The target was a helix-turn-helix protein from Clostridium.

Target sequence: MNNLIKQYREKAGLTQQEMAKQLKIAVSTYNMIENGKRGISLYNAKRISVLLKVSIDDLFFKKVVHK

Starting antibody Fv, numbered sequentially along each chain: VH: EVQLVQSGAEVKKPGSSVKVSCKASGYTFSSYGISWVRQAPGQGLEWMGEIYSFVDLTYYAQKFQGRVTITADESTSTAYMELSSLRSEDTAVYYCARLFSYRPDGADYWGQGTLVTVSS VL: NFMLTQPHSVSESPGKTVTISCTRSSGSIGRGGVQWYQQRPGSAPTTVIYRNSNRPSGVPDRFSGSIDSSSNSASLTISGLKTEDEADYYCQSWDFIKHVAVFGGGTKLTVL

Computed backbone of the complex, before any changes:
């Protein structure tokens, strides 16, 4: 599943390690979630939404439309 | 209709604690965060902290770390802010505000405010 | 954390347009959304702009918000000024590093 977590995390100036700490998961697990290689629970999707101040729709269900 | 109704004004002595309640109605309480902001007489707005109880996240301003506790009771749709070791400079109006959780950028509804006066 | 700086006061005549600035001291203004709150004397704040430029339901379209990356600032613009717009206005943004909300010092708008 494609997502925009990396884009919004970098815009916020946060590292993967800081995200993983807040989610209470391993950095390797966070990396797989961010890169779309591992599924994410609704609970952790909501936590990412709060941490990045971005809606679940914008994180997971929209793509940047850019030409 | 969204409403946030806060507990009544309080007069406290230095060194004591105060717990202000914020009862929400008109929406699904567990879908939104609650922020606490205070305003001393003649001063601007000062953020104290916020809670997203549905994901177990609570944030505090560093100035209040160790003195403030923000909690929520989903069964009563009520958020609480408790400030301990009160000083005269804690005299202020304390506001709760609902945070956009589906767009958690800032507050959209505010409580009426609770005056807390700290005096000897 | 960064600071948000607003002018202490602005004034303008009824029917005219006023702009209230909110300048961010470090890091990009575009990093977080900027909210604007209106507070009339003796009243709780109300939200007039969220996420830079969006109006909540019930806020007149004469209220608009914008950001400007070159000056690293946000602006609240109120056109067609009415006496009821006389209030204090606060900008607010989120500090992602410190996990805190940052408020500007507030601007008193006088409508003369």
């Amino acid at each position: 599943m494609n997502n925009l977590i990396k884009q919004y995390r970098e815009k916020a100036g946060l590292t993967q390690q800081e995200m993983a700490k807040q989610l209470k998961i391993a950095v390797s697990t966070y990396n797989m979630i961010e890169n779309g290689k591992r599924g994410i629970s609704l609970y952790n999707a909501k936590r990412i939404s709060v941490l990045l101040k971005v809606s679940i729709d914008d994180l997971f269900f929209k793509k940047v439309v850019h030409k | 209709e969204v409403q946030l109704v806060q507990s009544g004004a309080e007069v406290k002595k230095p060194g004591s604690s105060v717990k202000v309640s914020c009862k929400a109605s008109g929406y699904t309480f567990s879908s939104y965060g609650i922020s606490w902001v205070r305003q001393a007489p003649g001063q601007g707005l000062e953020w104290m902290g916020e809670i997203y109880s549905f994901v177990d996240l609570t944030y505090y301003a560093q100035k209040f770390q160790g003195r403030v506790t923000i909690t929520a009771d989903e069964s009563t749709s009520t958020a609480y802010m408790e400030l301990s070791s009160l000083r005269s400079e804690d005299t202020a109006v304390y506001y709760c505000a609902r945070l956009f959780s589906y767009r958690p950028d800032g507050a959209d509804y505010w409580g009426q405010g609770t005056l807390v006066t700290v005096s000897s | 954390n960064f600071m948000l700086t607003q002018p202490h006061s602005v004034s303008e005549s009824p029917g005219k347009t006023v702009t209230i600035s909110c300048t961010r001291s470090s890091g990009s203004i575009g990093r977080g959304g900027v909210q604007w709150y209106q507070q009339r004397p003796g009243s709780a704040p109300t939200t007039v702009i969220y996420r830079n430029s969006n109006r909540p339901s019930g806020v007149p379209d004469r209220f608009s918000g914008s950001i400007d990356s070159s000056s690293n600032s946000a602006s609240l613009t109120i056109s067609g000024l009415k006496t009821e717009d006389e209030a204090d206005y606060y900008c607010q943004s989120w500090d992602f590093i410190k996990h805190v909300a940052v408020f500007g010092g507030g601007t008193k708008l006088t409508v003369l």

All structures and effects on binding described here were computed rather than measured.

## Step 1

The predicted binding outcome for heavy-chain Leu57 to Ile with light-chain Trp94 to Ser was a large loss against the template (the best design so far, initially the starting Fv). Leu57 had rested against target Arg47 and Val50, and Trp94 against target Lys53. The variant could not be placed reliably on the target, so its contacts offered no explanation.

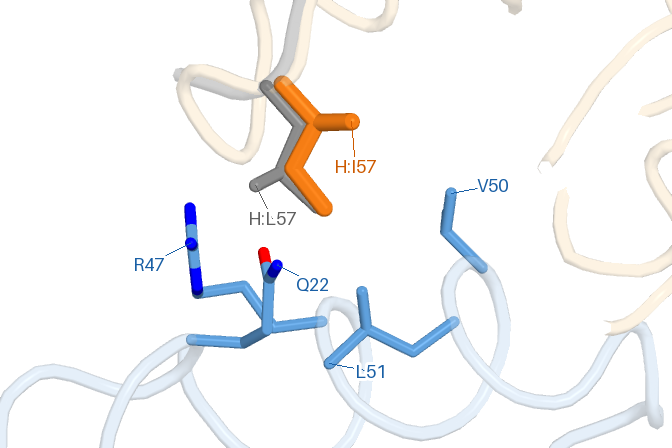
Heavy-chain Leu57 to Ile near target Arg47, Val50 and Leu51, with the old side chain gray, the new one orange and target residues blue. These views use one predicted model apiece and draw its polar contacts as dashes; some don't hold up in repeat predictions, and the text doesn't count them.

## Step 2

After heavy-chain Pro104 to Ile and light-chain His99 to Tyr, predicted affinity held, and the template was kept. Ile104 lost the proline's backbone hydrogen bond to target Lys53 and its packing against Lys53 and Val54. Tyr99 settled against target Leu51, whereas histidine had only grazed Gln22. This new hydrophobic contact may have offset the losses.

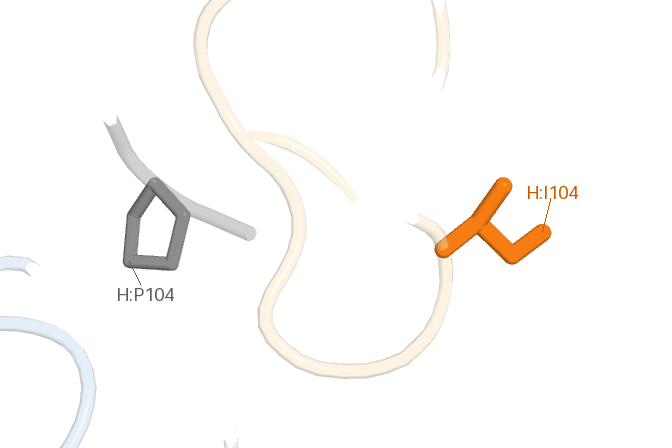
Heavy-chain Pro104 to Ile, with the old binder superimposed on the new pose and no target residue close enough to draw.

## Step 3

Heavy-chain Pro104 to Glu with light-chain His99 to Asp was flagged for a predicted affinity loss. Glu104 gave up the proline's hydrogen bond and packing, merely brushing target Lys53 and Ser55, while Asp99 stayed marginal to target Gln22. Neither carboxylate found a salt bridge, so desolvating them may have outweighed contacts gained elsewhere.

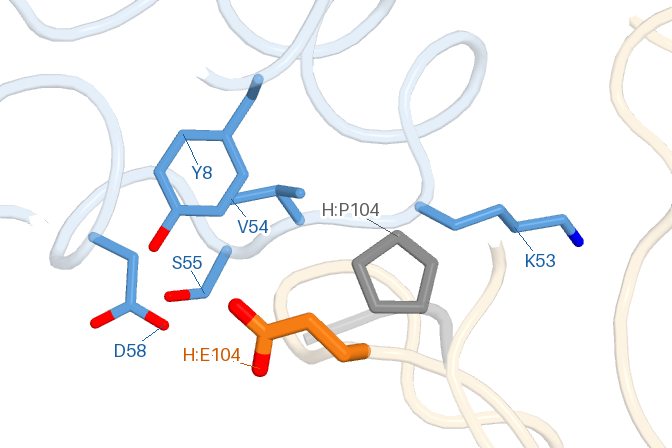
Heavy-chain Pro104 to Glu near target Lys53, Val54 and Ser55, with the old binder superimposed on the new pose.

## Step 4

In the modelled complex, the variant with heavy-chain Arg103 to Ser and light-chain Phe96 to Leu bound about as favorably as the template, and was not retained. Ser103 lost the salt bridge to target Asp58. The smaller Leu96 kept target Ala12 and Lys53 but released Leu14 and Leu52. New packing elsewhere, against target Gly13, Ser49 and Val50, possibly compensated.

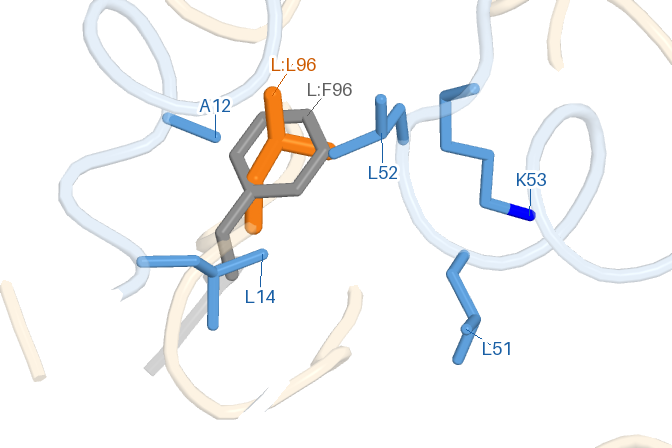
Light-chain Phe96 to Leu near target Ala12, Leu14, Leu52 and Lys53.

## Step 5

Against the template, heavy-chain Tyr52 to Asp with light-chain Arg31 to Trp lost on predicted affinity. Asp52 still met target Val50 but lacked the hydrogen bond to Lys53. Trp31 lay across target Tyr8, Lys11 and Ala12, without arginine's hydrogen bond to the Lys11 backbone. Heavy-chain Asp56 also lost its bond to target Tyr43. Broader packing apparently did not repay the combined disruption.

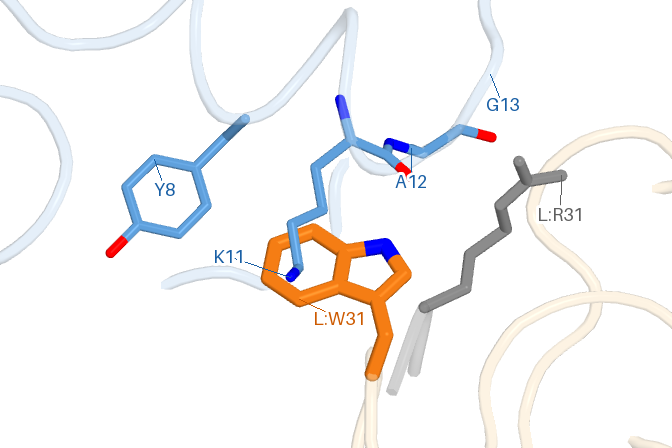
Light-chain Arg31 to Trp near target Tyr8, Lys11 and Ala12.

## Step 6

The predicted outcome for heavy-chain Tyr59 to Phe and Pro104 to Ser was a gain in binding, and both entered the template. Phe59 packed against target Leu51, which tyrosine had only skimmed. Ser104 stayed against target Lys53, without the proline's hydrogen bond or Val54 contact. A less polar ring beside leucine, or a more flexible CDR-H3, could have been responsible.

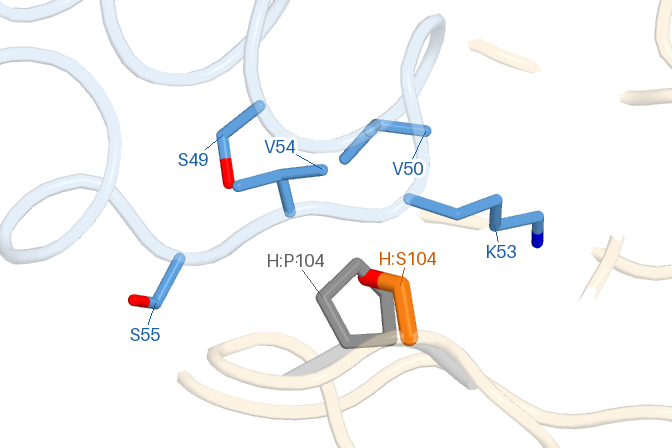
Heavy-chain Pro104 to Ser near target Lys53, Val54 and Ser55.

## Step 7

As a result of heavy-chain Glu50 to Tyr and light-chain Trp94 to Asp, computed affinity decreased. The salt bridge to target Lys53 passed from Glu50 to Asp94, and Tyr50 made no stable contact. The lysine also lost its tryptophan packing and its hydrogen bond with heavy-chain Tyr52, suggesting that a countercharge alone could not replace its original surroundings.

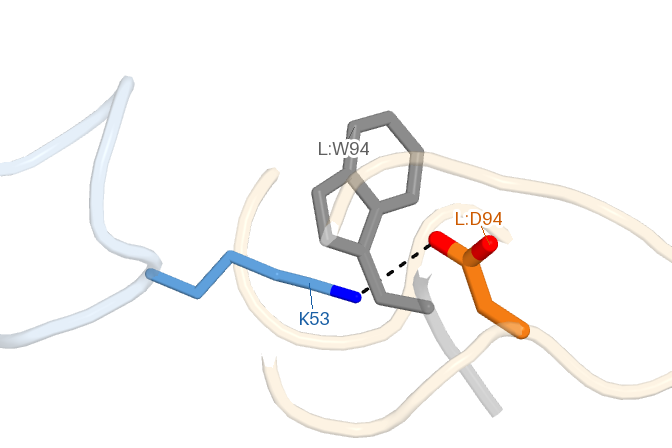
Light-chain Trp94 to Asp beside target Lys53.

## Step 8

Heavy-chain Tyr52 to Asp with Leu57 to Phe was flagged for a predicted drop in affinity. Asp52 again lacked the hydrogen bond to target Lys53. Phe57 touched the same target residues as leucine (Arg47, Val50 and Leu51), but heavy-chain Val55 and Asp56 lost hydrogen bonds to target Arg47 and Tyr43, respectively. The larger ring may have disturbed CDR-H2.

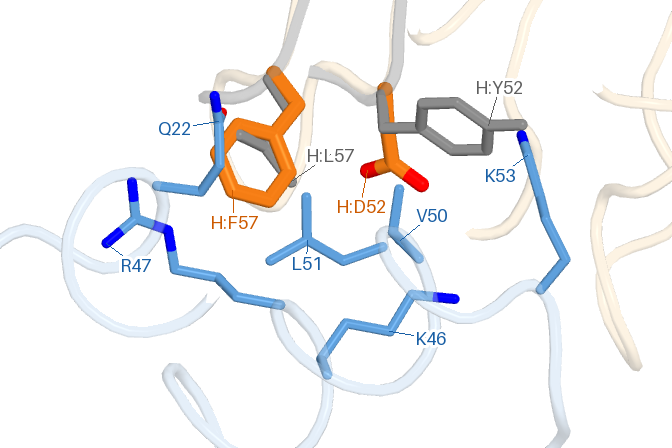
Heavy-chain Tyr52 to Asp and Leu57 to Phe near target Arg47, Val50, Leu51 and Lys53.

## Step 9

In the model, the variant with heavy-chain Phe59 to Tyr and Gly106 to Ala bound about as well as the template, which stayed in place. Tyrosine now packed against target Leu51 as phenylalanine had, and neither residue at 106 engaged the target. The hydroxyl at position 59 therefore seemed to matter little here.

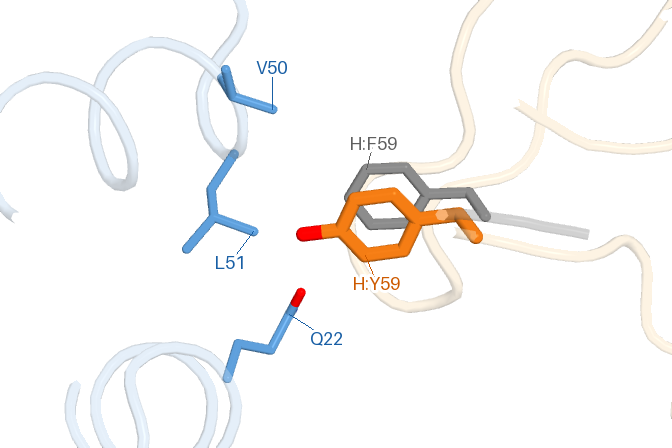
Heavy-chain Phe59 to Tyr near target Gln22, Val50 and Leu51.

## Step 10

Compared with the template, heavy-chain Tyr52 to Leu with Leu57 to Phe lost on modelled affinity. Leu52 retained target Val50 but could not hydrogen-bond to Lys53. Phe57 again reached no new partner, and heavy-chain Val55 lost its packing against target Tyr43. This also fitted crowding by the ring, although Phe57 had not been tested alone.

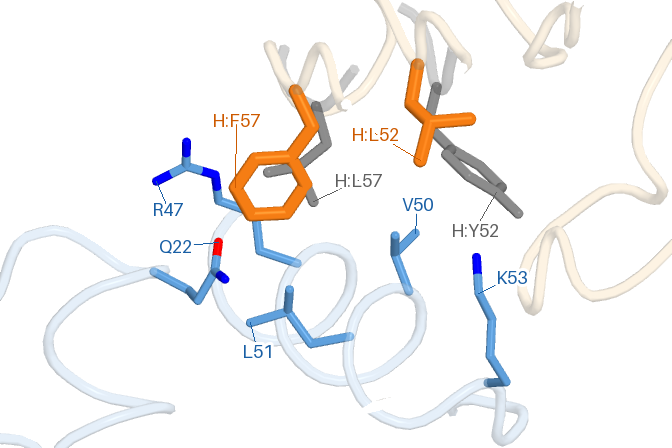
Heavy-chain Tyr52 to Leu and Leu57 to Phe near target Arg47, Val50, Leu51 and Lys53.

## Step 11

For heavy-chain Tyr52 to Asn and Tyr102 to Lys, the predicted binding outcome was neutral, and neither was adopted. Asn52 kept target Val50 without bonding to Lys53, while Lys102, like the tyrosine, made only glancing contact. The Tyr52 hydrogen bond thus appeared dispensable here, making its absence an insufficient explanation for steps 5, 8 and 10.

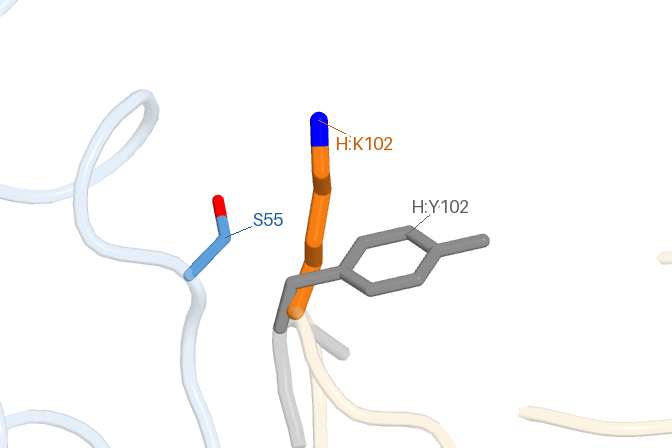
Heavy-chain Tyr102 to Lys beside target Ser55.

## Step 12

With light-chain Arg31 to Gln and Trp94 to Tyr, predicted affinity decreased. Gln31 hydrogen-bonded to the backbone of target Ala12 as well as Lys11, and Tyr94 still lay against target Lys53, so the contacts did not explain the decline. The missing positive charge or the smaller ring may have contributed.

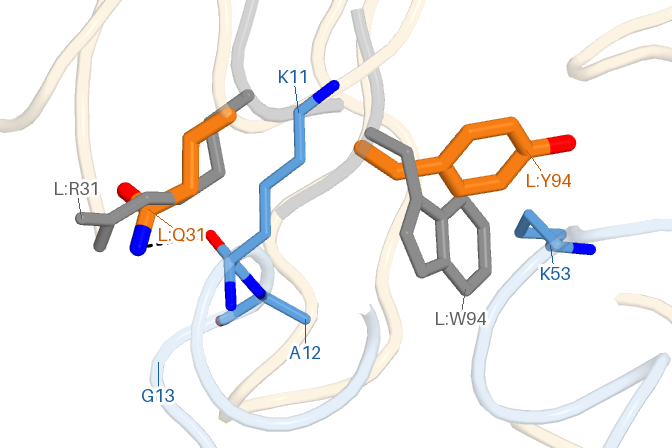
Light-chain Arg31 to Gln and Trp94 to Tyr near target Lys11, Ala12 and Lys53.

## Step 13

Heavy-chain Arg103 to Ser with light-chain Trp94 to Ser was flagged for a large predicted affinity loss. Arg103 had been peripheral in this template, as was its replacement. Ser94 still touched target Lys53, but light-chain Phe96 lost target Leu14. Because Ser103 had been tolerated in step 4 and Ser94 also featured in step 1, removal of the broad indole ring was the likelier cause.

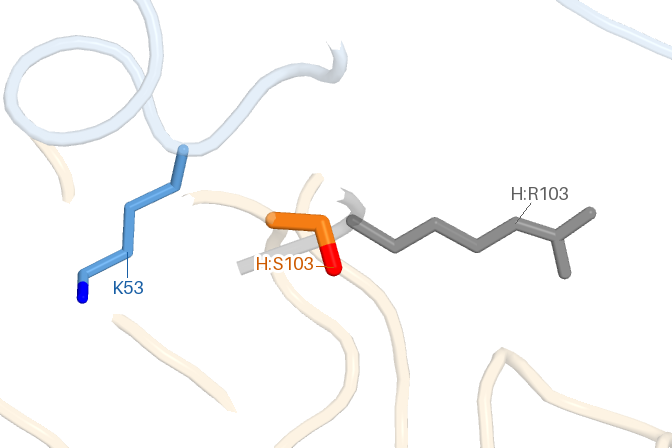
Heavy-chain Arg103 to Ser beside target Lys53.

## Step 14

In the computed complex, the variant with heavy-chain Phe54 to Met and Val55 to Asn bound far less favorably than the template. Position 54 made only light contact before and after. Val55, however, had packed against target Tyr43, Lys46 and Arg47, with backbone hydrogen bonds to Tyr43 and Arg47. Asn55 kept only the Arg47 bond and packed against Val50 instead. A polar amide probably suited the target's aromatic ring and aliphatic side-chain stems poorly.

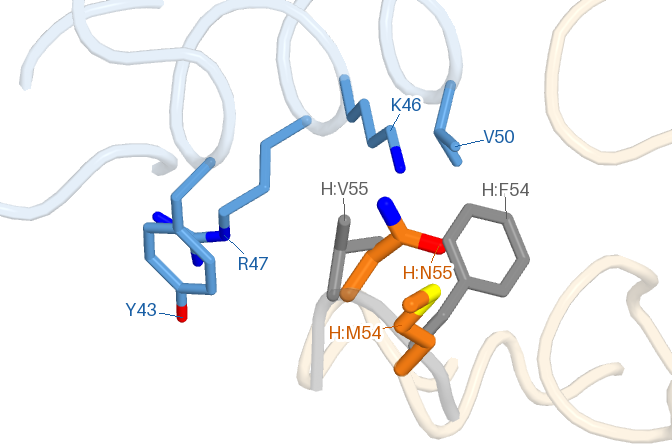
Heavy-chain Phe54 to Met and Val55 to Asn near target Tyr43, Lys46, Arg47 and Val50.

## Step 15

Against the template, light-chain Gly33 to Phe with His99 to Arg won on predicted affinity, and both were carried forward. Phe33 just reached target Lys53 and Val54, where glycine had made no stable contact. The longer Arg99 turned a marginal contact with target Gln22 into packing. Light-chain Arg51 also gained a salt bridge to target Asp58, so part of the benefit may have been indirect.

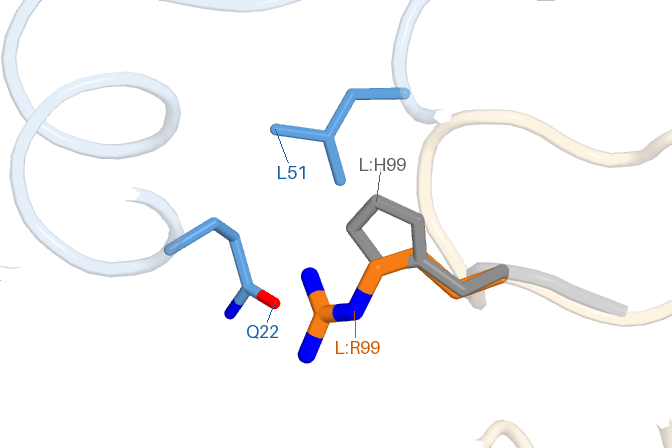
Light-chain His99 to Arg near target Gln22 and Leu51.

## Step 16

The predicted binding outcome for heavy-chain Tyr102 to Asp and Asp105 to Tyr was a gain, and the variant became the template. Position 102 lost a backbone hydrogen bond with target Ser55. Whereas Asp105 had packed only against target Lys53, Tyr105 covered Ser49, Val50 and Lys53 and hydrogen-bonded to Ser49. Heavy-chain Ser104 gained a bond to the Lys53 backbone, and heavy-chain Ser101 met Ser55. Tyrosine's ring and hydroxyl offered a plausible explanation, although the changes were not separated.

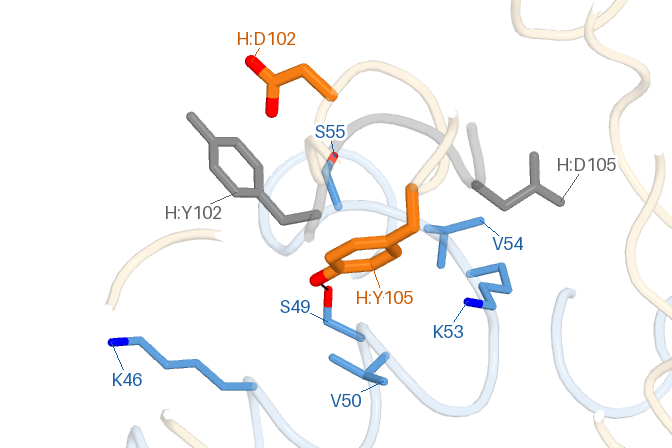
Heavy-chain Tyr102 to Asp and Asp105 to Tyr near target Ser49, Val50, Lys53 and Ser55, with the old binder superimposed on the new pose.

## Step 17

Following heavy-chain Leu57 to Ile and Phe59 to Tyr, computed affinity held, and the template was kept. Ile57 retained target Arg47 and Val50 but lost Leu51, and Tyr59 loosened the contact with Val50. Tolerance of the similarly sized isoleucine further implicated light-chain Ser94 in step 1.

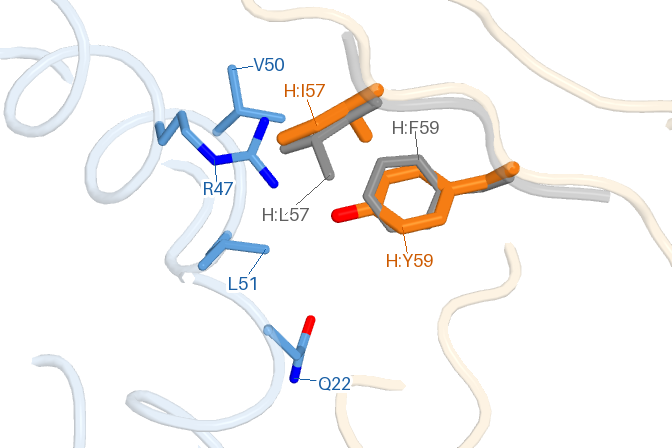
Heavy-chain Leu57 to Ile and Phe59 to Tyr near target Arg47, Val50 and Leu51.

## Step 18

Light-chain Arg31 to Leu with Phe33 to Gln was flagged for a predicted affinity loss. Packing at position 31 moved from target Ala12 to Lys11. Phe33 had brushed target Tyr8, Lys11, Lys53 and Val54, but Gln33 brushed only Lys53. Heavy-chain Ser101 and Ser104 lost the contacts gained in step 16, suggesting that CDR-L1 helped to seat CDR-H3.

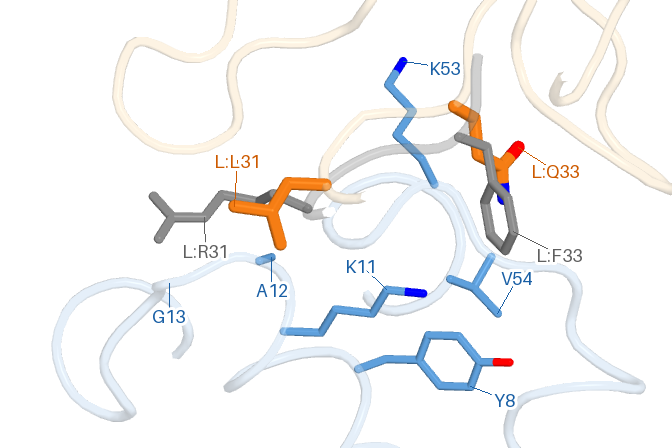
Light-chain Arg31 to Leu and Phe33 to Gln near target Tyr8, Lys11, Ala12, Lys53 and Val54.

## Final design

The best design came from step 16 and was predicted to bind far better than the start. It carried heavy-chain Phe59, Asp102, Ser104 and Tyr105, with light-chain Phe33 and Arg99.

Final sequence: VH: EVQLVQSGAEVKKPGSSVKVSCKASGYTFSSYGISWVRQAPGQGLEWMGEIYSFVDLTFYAQKFQGRVTITADESTSTAYMELSSLRSEDTAVYYCARLFSDRSYGADYWGQGTLVTVSS VL: NFMLTQPHSVSESPGKTVTISCTRSSGSIGRGFVQWYQQRPGSAPTTVIYRNSNRPSGVPDRFSGSIDSSSNSASLTISGLKTEDEADYYCQSWDFIKRVAVFGGGTKLTVL

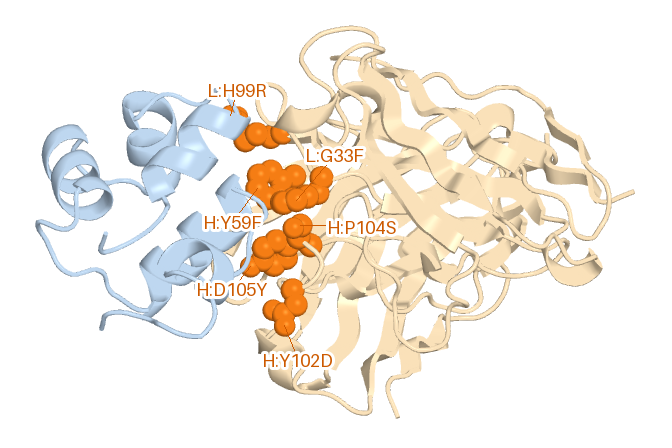
The final complex, with the target pale blue, the binder pale orange and side chains that differ from the start as orange spheres.

The predictions favored surrounding target Lys53 with both a countercharge, heavy-chain Glu50, and aromatic rings: light-chain Trp94 and Phe96, and heavy-chain Tyr52 and Tyr105, the last also bonding to target Ser49. Along the target helix from Tyr43 to Leu51, they favored aliphatic side chains at heavy-chain 55 and 57, flanked by rings at 54 and 59. At the edges, the preferred design placed light-chain Arg31, Arg51 and Arg99 against target Ala12, Asp58 and Gln22, respectively. It also had a bulky ring at light-chain 33 and a small hydrogen-bonding residue at heavy-chain 104.

Because changes came in pairs, individual preferences remained inferences. The predictions argued most strongly against a small residue at light-chain 94 or a polar one at heavy-chain 55. They also disfavored variants that replaced light-chain Arg31 or heavy-chain Glu50, put phenylalanine at heavy-chain 57, or added unpaired acids at heavy-chain 104 and light-chain 99.